# Editing a nanobody against a YhbY family protein

The target was a putative RNA-binding protein of the YhbY family from Parascardovia denticolens.

Target sequence: MARPLTKTQLKTLKTMAMPLKPLLIIGKNNVTDAVVKQAFGLLAQKELIKIQVLADTSEVTVKEAAEDLAGQLGATVVSAMGNRAVLFKRSSRKDIEHIKLGA

Starting nanobody, numbered sequentially along the chain: QVQLVESGGGLVQAGGSLRLSCAASGLTFSSYIMGWFRQAPGKEREFVAAIPRYGVTYYADSVKGRFTISRDNSKNTQYLQMNSLKPEDTAVYYCAAGTSGRLRRPKYVAYWGQGTQVTVSS

Predicted starting complex, target first:
Amino acid sequence: MARPLTKTQLKTLKTMAMPLKPLLIIGKNNVTDAVVKQAFGLLAQKELIKIQVLADTSEVTVKEAAEDLAGQLGATVVSAMGNRAVLFKRSSRKDIEHIKLGA
Amino acid sequence: QVQLVESGGGLVQAGGSLRLSCAASGLTFSSYIMGWFRQAPGKEREFVAAIPRYGVTYYADSVKGRFTISRDNSKNTQYLQMNSLKPEDTAVYYCAAGTSGRLRRPKYVAYWGQGTQVTVSS
């Protein structure tokens, strides 16, 4: 389903993401193919992940990196602030517990 | 050298359908985000659709629900199925390829095709 998330659903995801640890680091080489492949697997398993962008070594802002990565993965940027961003993508896997967003 | 070659354009009556193809060569196709832009006479080139390597396709609001983008990596080809065509869909359609997920913006397109004309008559 290519249905956009509502503002309420985004707020729920943002709250759920607050305690998450970054699982993915974006450094000097920005959004590489390796980063995209790793994020793909993480989103398929977890649906909601936090990433960290090393601002000192990256040529892009955290927002630019998050938008780039999300665009490559078909994911939603839930938040992008400071040096961290949160991405969401509904997984089609049946063997995981899917995040419940309600209406 | 990279080449993107569009085909499938033509004249169609409103309500009809067309399927565009874009065959790519000279690049590692599976590593690219593929997309379509269009340009009507006297207007800026505008985003139509994109298909990421791993993810859900995305569309301009004006075509959502009517157009479907797809890709076949084994044939180095992407497709745009255009249904329920309207006169306002008349434009030159360009195949686009890039490595940035910000492909909605023309400046992030690395390679363009030559374009194929689509004309929708009332």

All structures and changes in binding described here were computed, not measured.

## 1. P52E and S100Y

The first variant edited the binder's Pro52 in CDR2 and Ser100 in CDR3. Its parent, the starting design, had no reliable pose on the target, so neither residue had known partners. The variant was predicted to bind less avidly. It also lacked a reliable pose, leaving the result unexplained.

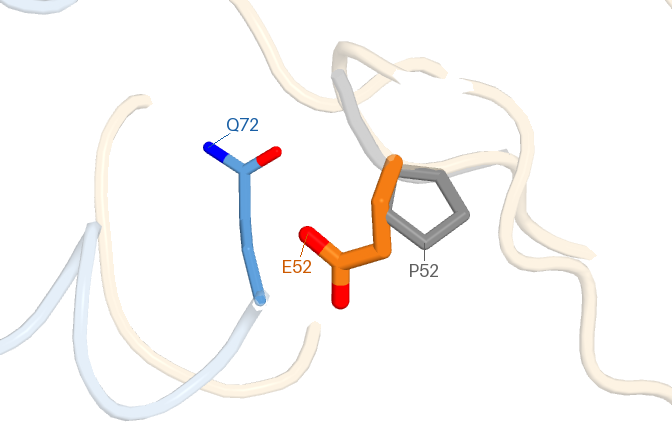
P52E near target Gln72, with the old binder overlaid on the new pose, the old side chain in gray, the new in orange and target residues in blue. The close-ups each come from a single predicted structure, whose polar contacts are dashed; the text counts only contacts that most of the models share.

## 2. R53D

This edit reversed the charge at the binder's Arg53, a CDR2 residue with no assignable contacts. Predicted affinity fell. The placement remained uncertain, so the loss could not be tied to a particular charge on the target.

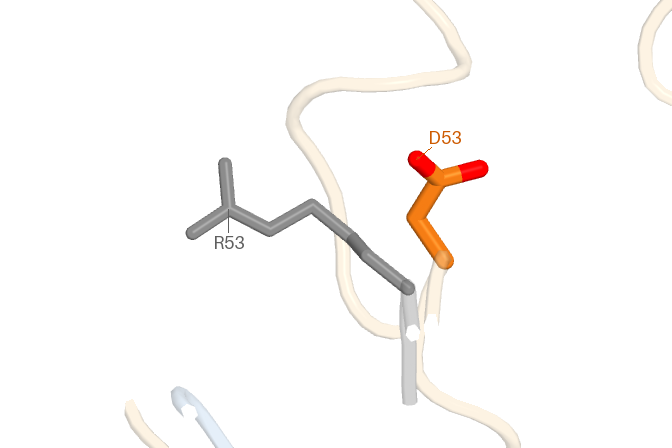
R53D with the old binder overlaid on the new pose and no target residue near enough to draw.

## 3. G101Y

A large aromatic side chain was added at the binder's Gly101 in CDR3, whose partners were unknown. The variant underperformed the parent in the prediction and found no dependable pose. Glycine allows backbone shapes that tyrosine disfavors, which may have mattered.

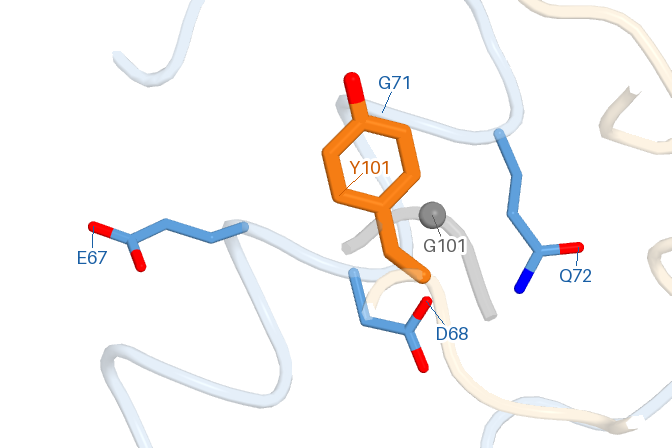
G101Y with target Glu67, Asp68, Gly71 and Gln72.

## 4. Y54K

The binder's Tyr54 in CDR2, likewise unplaced, traded its ring for a flexible, positive chain. Modelled engagement with the target was impaired. No trustworthy contacts emerged to say why.

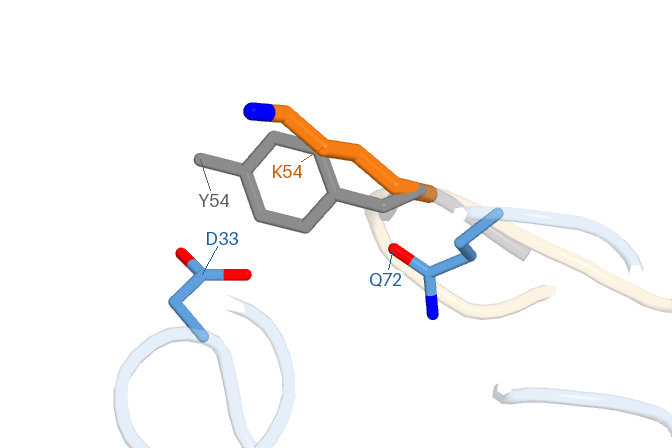
Y54K near target Asp33 and Gln72, with the old binder overlaid on the new pose.

## 5. Y54T and Y58W

Two of the binder's CDR2 tyrosines, neither with established partners, changed together: one shrank and the other grew. In silico, this looked like a downgrade. The pose stayed unresolved, and neither edit could be blamed individually.

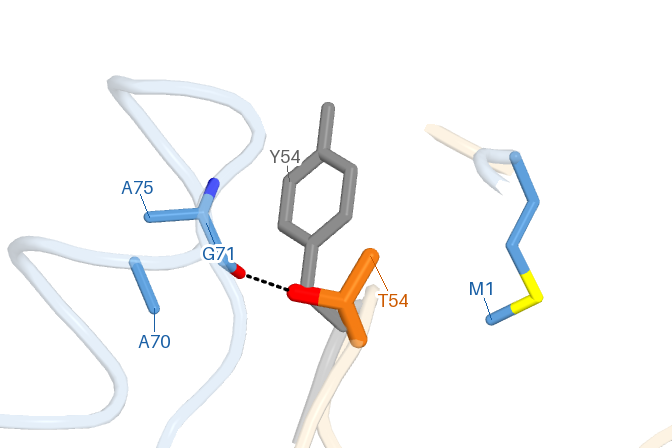
Y54T near target Met1, Ala70, Gly71 and Ala75, with the old binder overlaid on the new pose.

## 6. P52R and G55F

Large side chains replaced the binder's Pro52 and Gly55, both still unplaced in CDR2. According to the prediction, the variant was worse at holding the target. Proline and glycine both shape turns, so the loop may have been disturbed, but there was no credible pose to check.

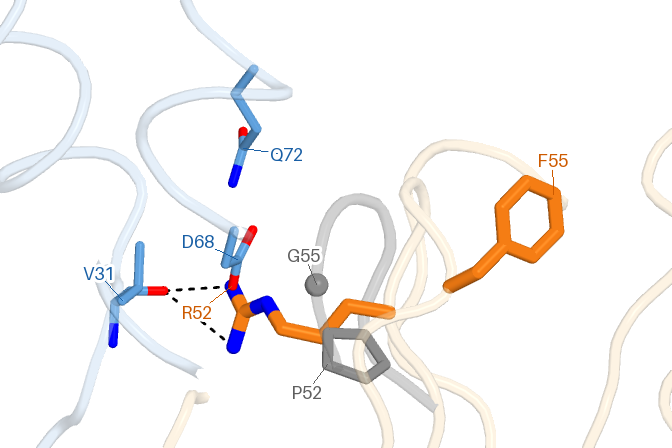
P52R and G55F near target Val31, Asp68 and Gln72, with the old binder overlaid on the new pose.

## 7. I33D

This edit put a negative charge in place of the binder's hydrophobic Ile33 in CDR1, whose contacts were unknown. The variant was expected to bind less avidly than the parent. Its position on the target was too uncertain to supply a reason.

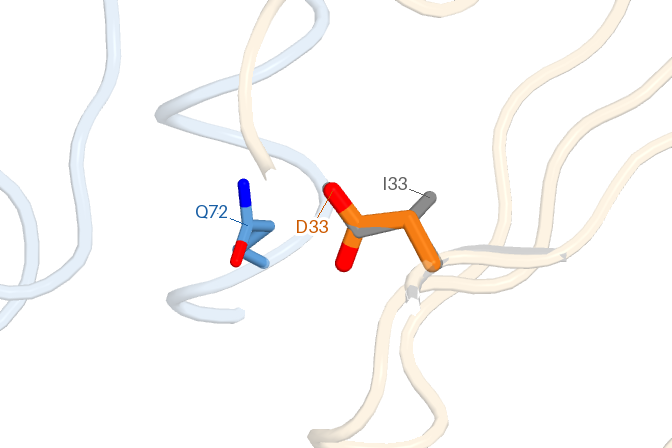
I33D near target Gln72, with the old binder overlaid on the new pose.

## 8. I33S and T99L

The binder's Ile33 became small and polar, while Thr99 in CDR3 became more hydrophobic. Neither had defined partners. Computed affinity fell, again without a settled pose. Both replacements of Ile33 had accompanied a loss, hinting that its bulk was useful, although T99L clouded this case.

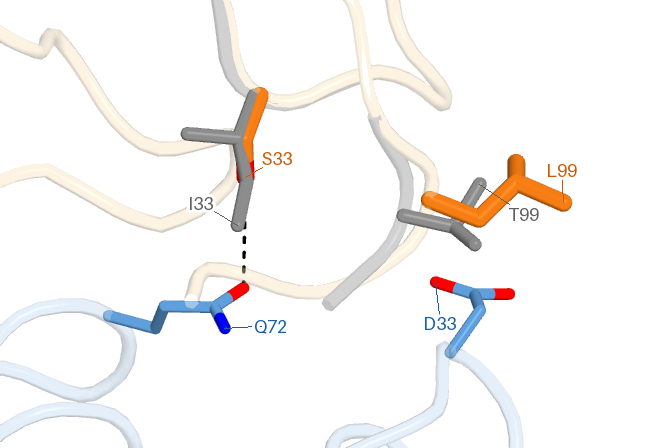
T99L and I33S near target Asp33 and Gln72, with the old binder overlaid on the new pose.

## 9. P52A and V56F

In the binder's still unplaced CDR2, Pro52 became alanine and Val56 became phenylalanine. The variant was predicted to outperform the parent by a wide margin and became the new parent.

A definite pose appeared. Ala52 rested against target Gln72, while Phe56 lay on Gly71 and Leu73 at the end of a target helix and on Gly74 in the following loop. Glycines leave the backbone exposed, plausibly offering a flat bed for a ring. Removing proline may also have relaxed CDR2, so the credit belonged to the pair.

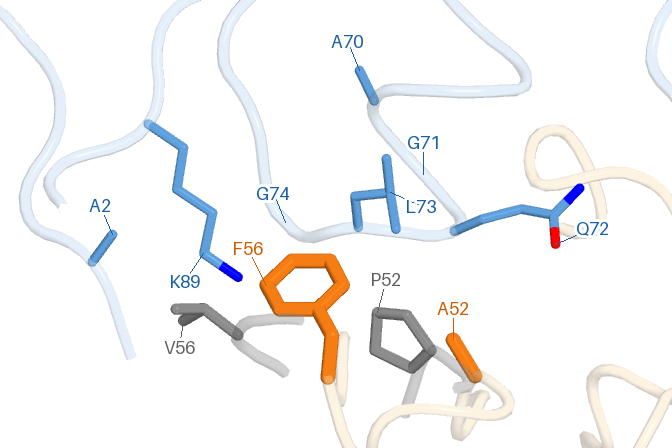
V56F and P52A with the target stretch from Ala70 to Gly74, plus Ala2 and Lys89.

## 10. F56L

Leucine replaced the binder's Phe56, which had covered target Gly71, Leu73 and Gly74. Predicted engagement was severely impaired, and the defined pose vanished. Hydrophobicity alone seemed insufficient: branched leucine, like the original valine, probably could not cover this patch as a flat ring did.

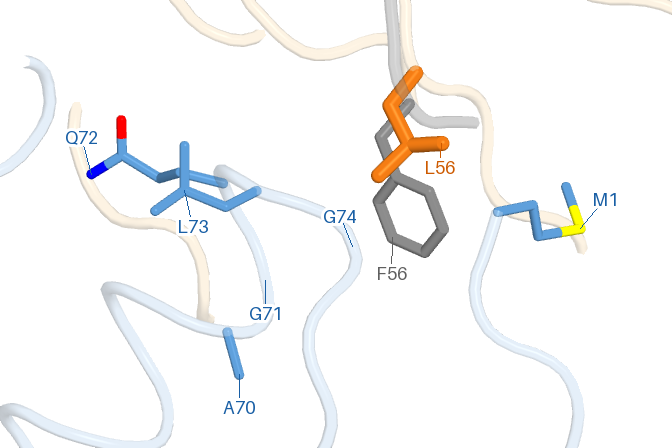
F56L with target Met1 and the stretch from Ala70 to Gly74.

## 11. R102Y

This edit targeted the binder's Arg102 in CDR3, which lay against target Glu64, Glu67 and Asp68 and formed salt bridges with both glutamates. In silico, it looked like a major downgrade. No reliable pose remained, likely because neutral tyrosine lacked the charge and flexible reach that suited this acidic helix face.

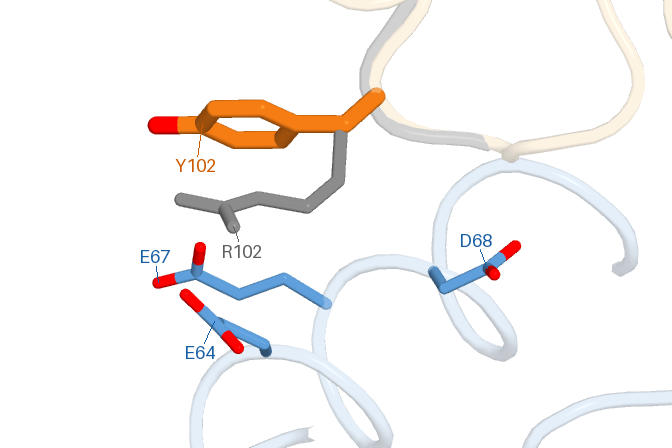
R102Y overlaid on the earlier design's pose, with target Glu64, Glu67 and Asp68.

## 12. A52L and Y108E

The binder's Ala52 had sat against target Gln72, and Tyr108 in CDR3 had just grazed target Glu64. With both edited, the prediction had the binder far worse at holding the target, and the pose was lost. Leucine may have crowded Gln72, or the new glutamate may have been repelled by Glu64. This variant could not separate those explanations.

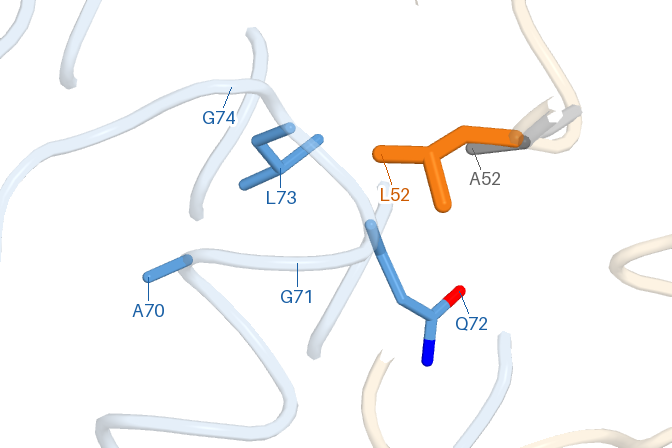
A52L overlaid on the earlier design's pose, with target residues Ala70 to Gly74.

## 13. R53Q

This edit removed the charge from the binder's Arg53, which had a salt bridge to target Asp33 and a hydrogen bond to target Gln72. The variant was expected to bind about as avidly as the parent, which was retained. Gln53 kept only the hydrogen bond, suggesting that the salt bridge was dispensable.

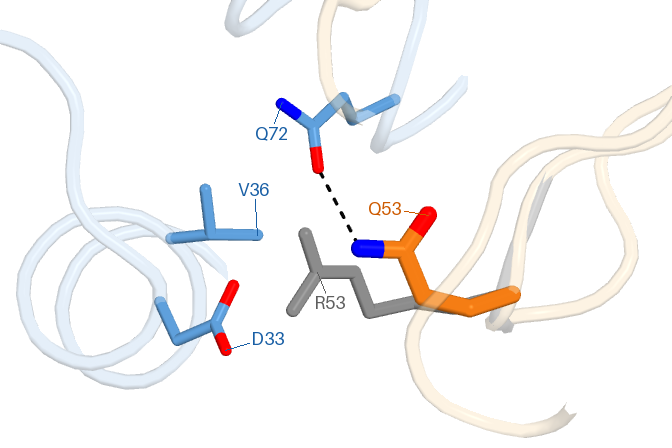
R53Q with target Asp33, Val36 and Gln72.

## 14. R53K

Lysine preserved the positive charge of the binder's Arg53, the partner of target Asp33 and Gln72. Predicted affinity held roughly steady, and the parent stayed. Lys53 kept the salt bridge but dropped the hydrogen bond, so either interaction seemed sufficient. The earlier loss with aspartate would fit repulsion from Asp33, though that variant had no dependable pose.

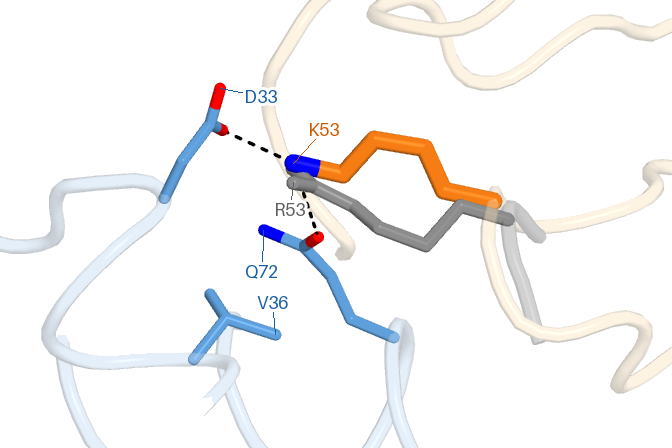
R53K with target Asp33, Val36 and Gln72.

## 15. R104Y

Tyrosine replaced the binder's Arg104, a CDR3 residue with no consistent target contact. The variant roughly matched the parent in the prediction and was not kept. Tyr104 brushed target Glu67, while the binder's Arg102 stopped packing against Glu64. Position 104 was probably peripheral, so the same substitution had very different effects two residues apart.

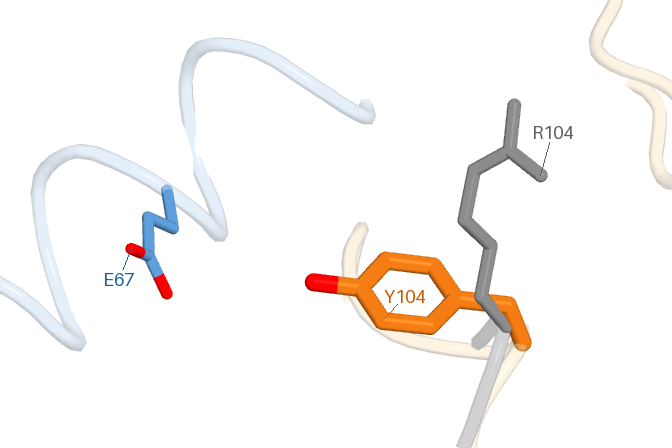
R104Y with target Glu67.

## 16. Y58R

Arginine replaced the binder's Tyr58, which had made only glancing contact with target Gly71. Modelled engagement was essentially preserved, and the parent was unchanged. Arg58 touched Gly71 just as lightly, suggesting that neither ring nor charge contributed much here.

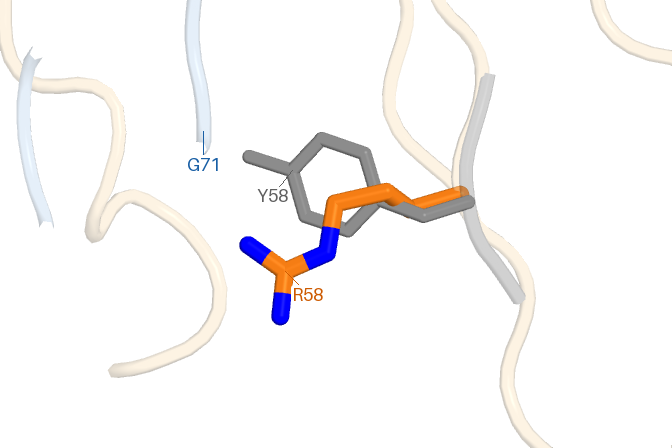
Y58R with target Gly71.

## 17. S100D

This edit added a negative charge at the binder's Ser100, which had lightly touched target Asp68 and Gln72. In silico, it looked like an upgrade, and the variant became the parent.

Asp100 packed against Asp68, bringing like charges together, which is normally unfavorable. The binder's Arg102 also lost its salt bridge to Glu67 and its packing on Asp68. Meanwhile, the binder's Arg53 gained packing on target Val36, and its Tyr58 settled against Gly71 and hydrogen-bonded to that residue's backbone. A small shift that seated CDR2 better may have outweighed the costs, but the local contacts did not explain the gain.

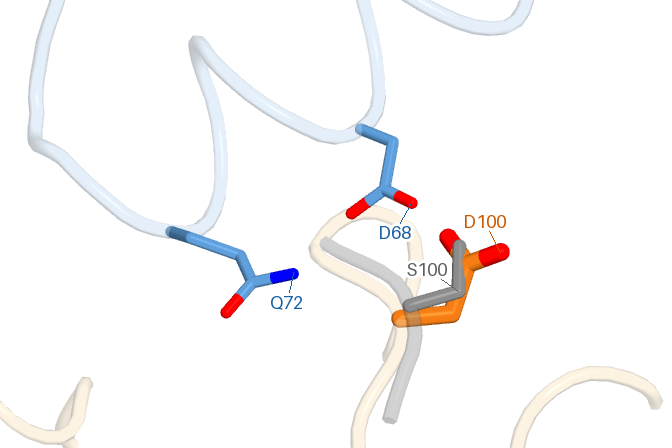
S100D with target Asp68 and Gln72.

## 18. Y58Q

Glutamine replaced the binder's Tyr58, which in this parent packed against target Gly71 and hydrogen-bonded to the backbone of Ala70 and Gly71. According to the prediction, the variant was better at holding the target, and the edit was kept.

Gln58 lost those hydrogen bonds and only skimmed Gly71, while the binder's Phe56 regained packing there. A smaller neighbor may have let the ring settle, which would also fit the lack of gain from long arginine on the earlier parent. That explanation remained tentative.

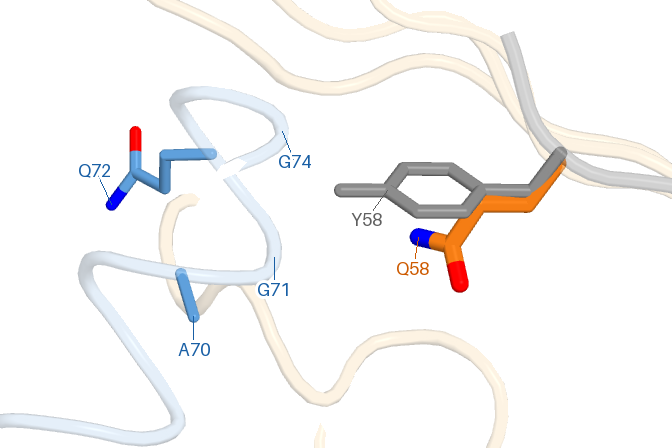
Y58Q with target Ala70, Gly71, Gln72 and Gly74.

## What the predictions favored

The best design carried P52A, V56F, Y58Q and S100D. It had a confident modelled interface and was predicted to bind far better than the start.

Final sequence: QVQLVESGGGLVQAGGSLRLSCAASGLTFSSYIMGWFRQAPGKEREFVAAIARYGFTQYADSVKGRFTISRDNSKNTQYLQMNSLKPEDTAVYYCAAGTDGRLRRPKYVAYWGQGTQVTVSS

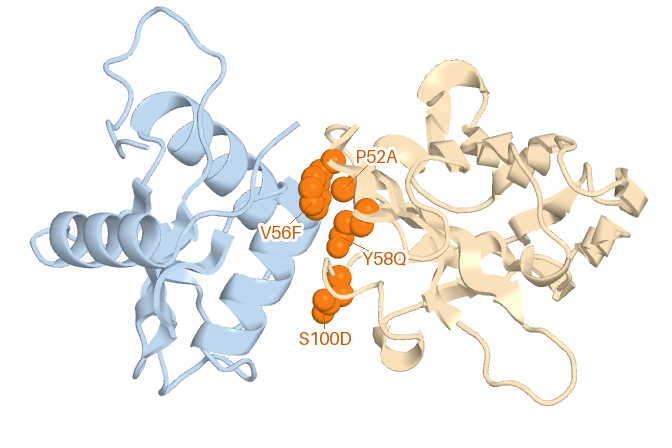
The final complex, with the target in pale blue, the binder in pale orange and side chains that differ from the start as orange spheres.

The predictions favored two anchors on the binder: a flat aromatic ring at 56, over target Gly71, Leu73 and Gly74, and arginine at 102, against target Glu64 and Glu67. Leucine at 56 or tyrosine at 102 was enough to lose the pose.

Between them, target Gln72 was a hub. The binder's Ile33 and small Ala52 packed against it, while Arg53 and the backbone of Thr99 hydrogen-bonded to it. Arg53 also reached target Asp33 and Val36, though lysine or glutamine had served about equally. The binder's Tyr54 covered hydrophobic Phe40 and Leu73 on the target, and the backbone of its Gly101 bonded to Asp68. Glutamine at 58 and aspartate at 100 were favored for less clear reasons, while 104 tolerated change.

The predictions argued against aspartate at binder positions 33 and 53, lysine at 54 and tyrosine at 101, although those edits were tried only before a pose emerged. Larger residues at 52 also fared poorly, but always alongside another edit.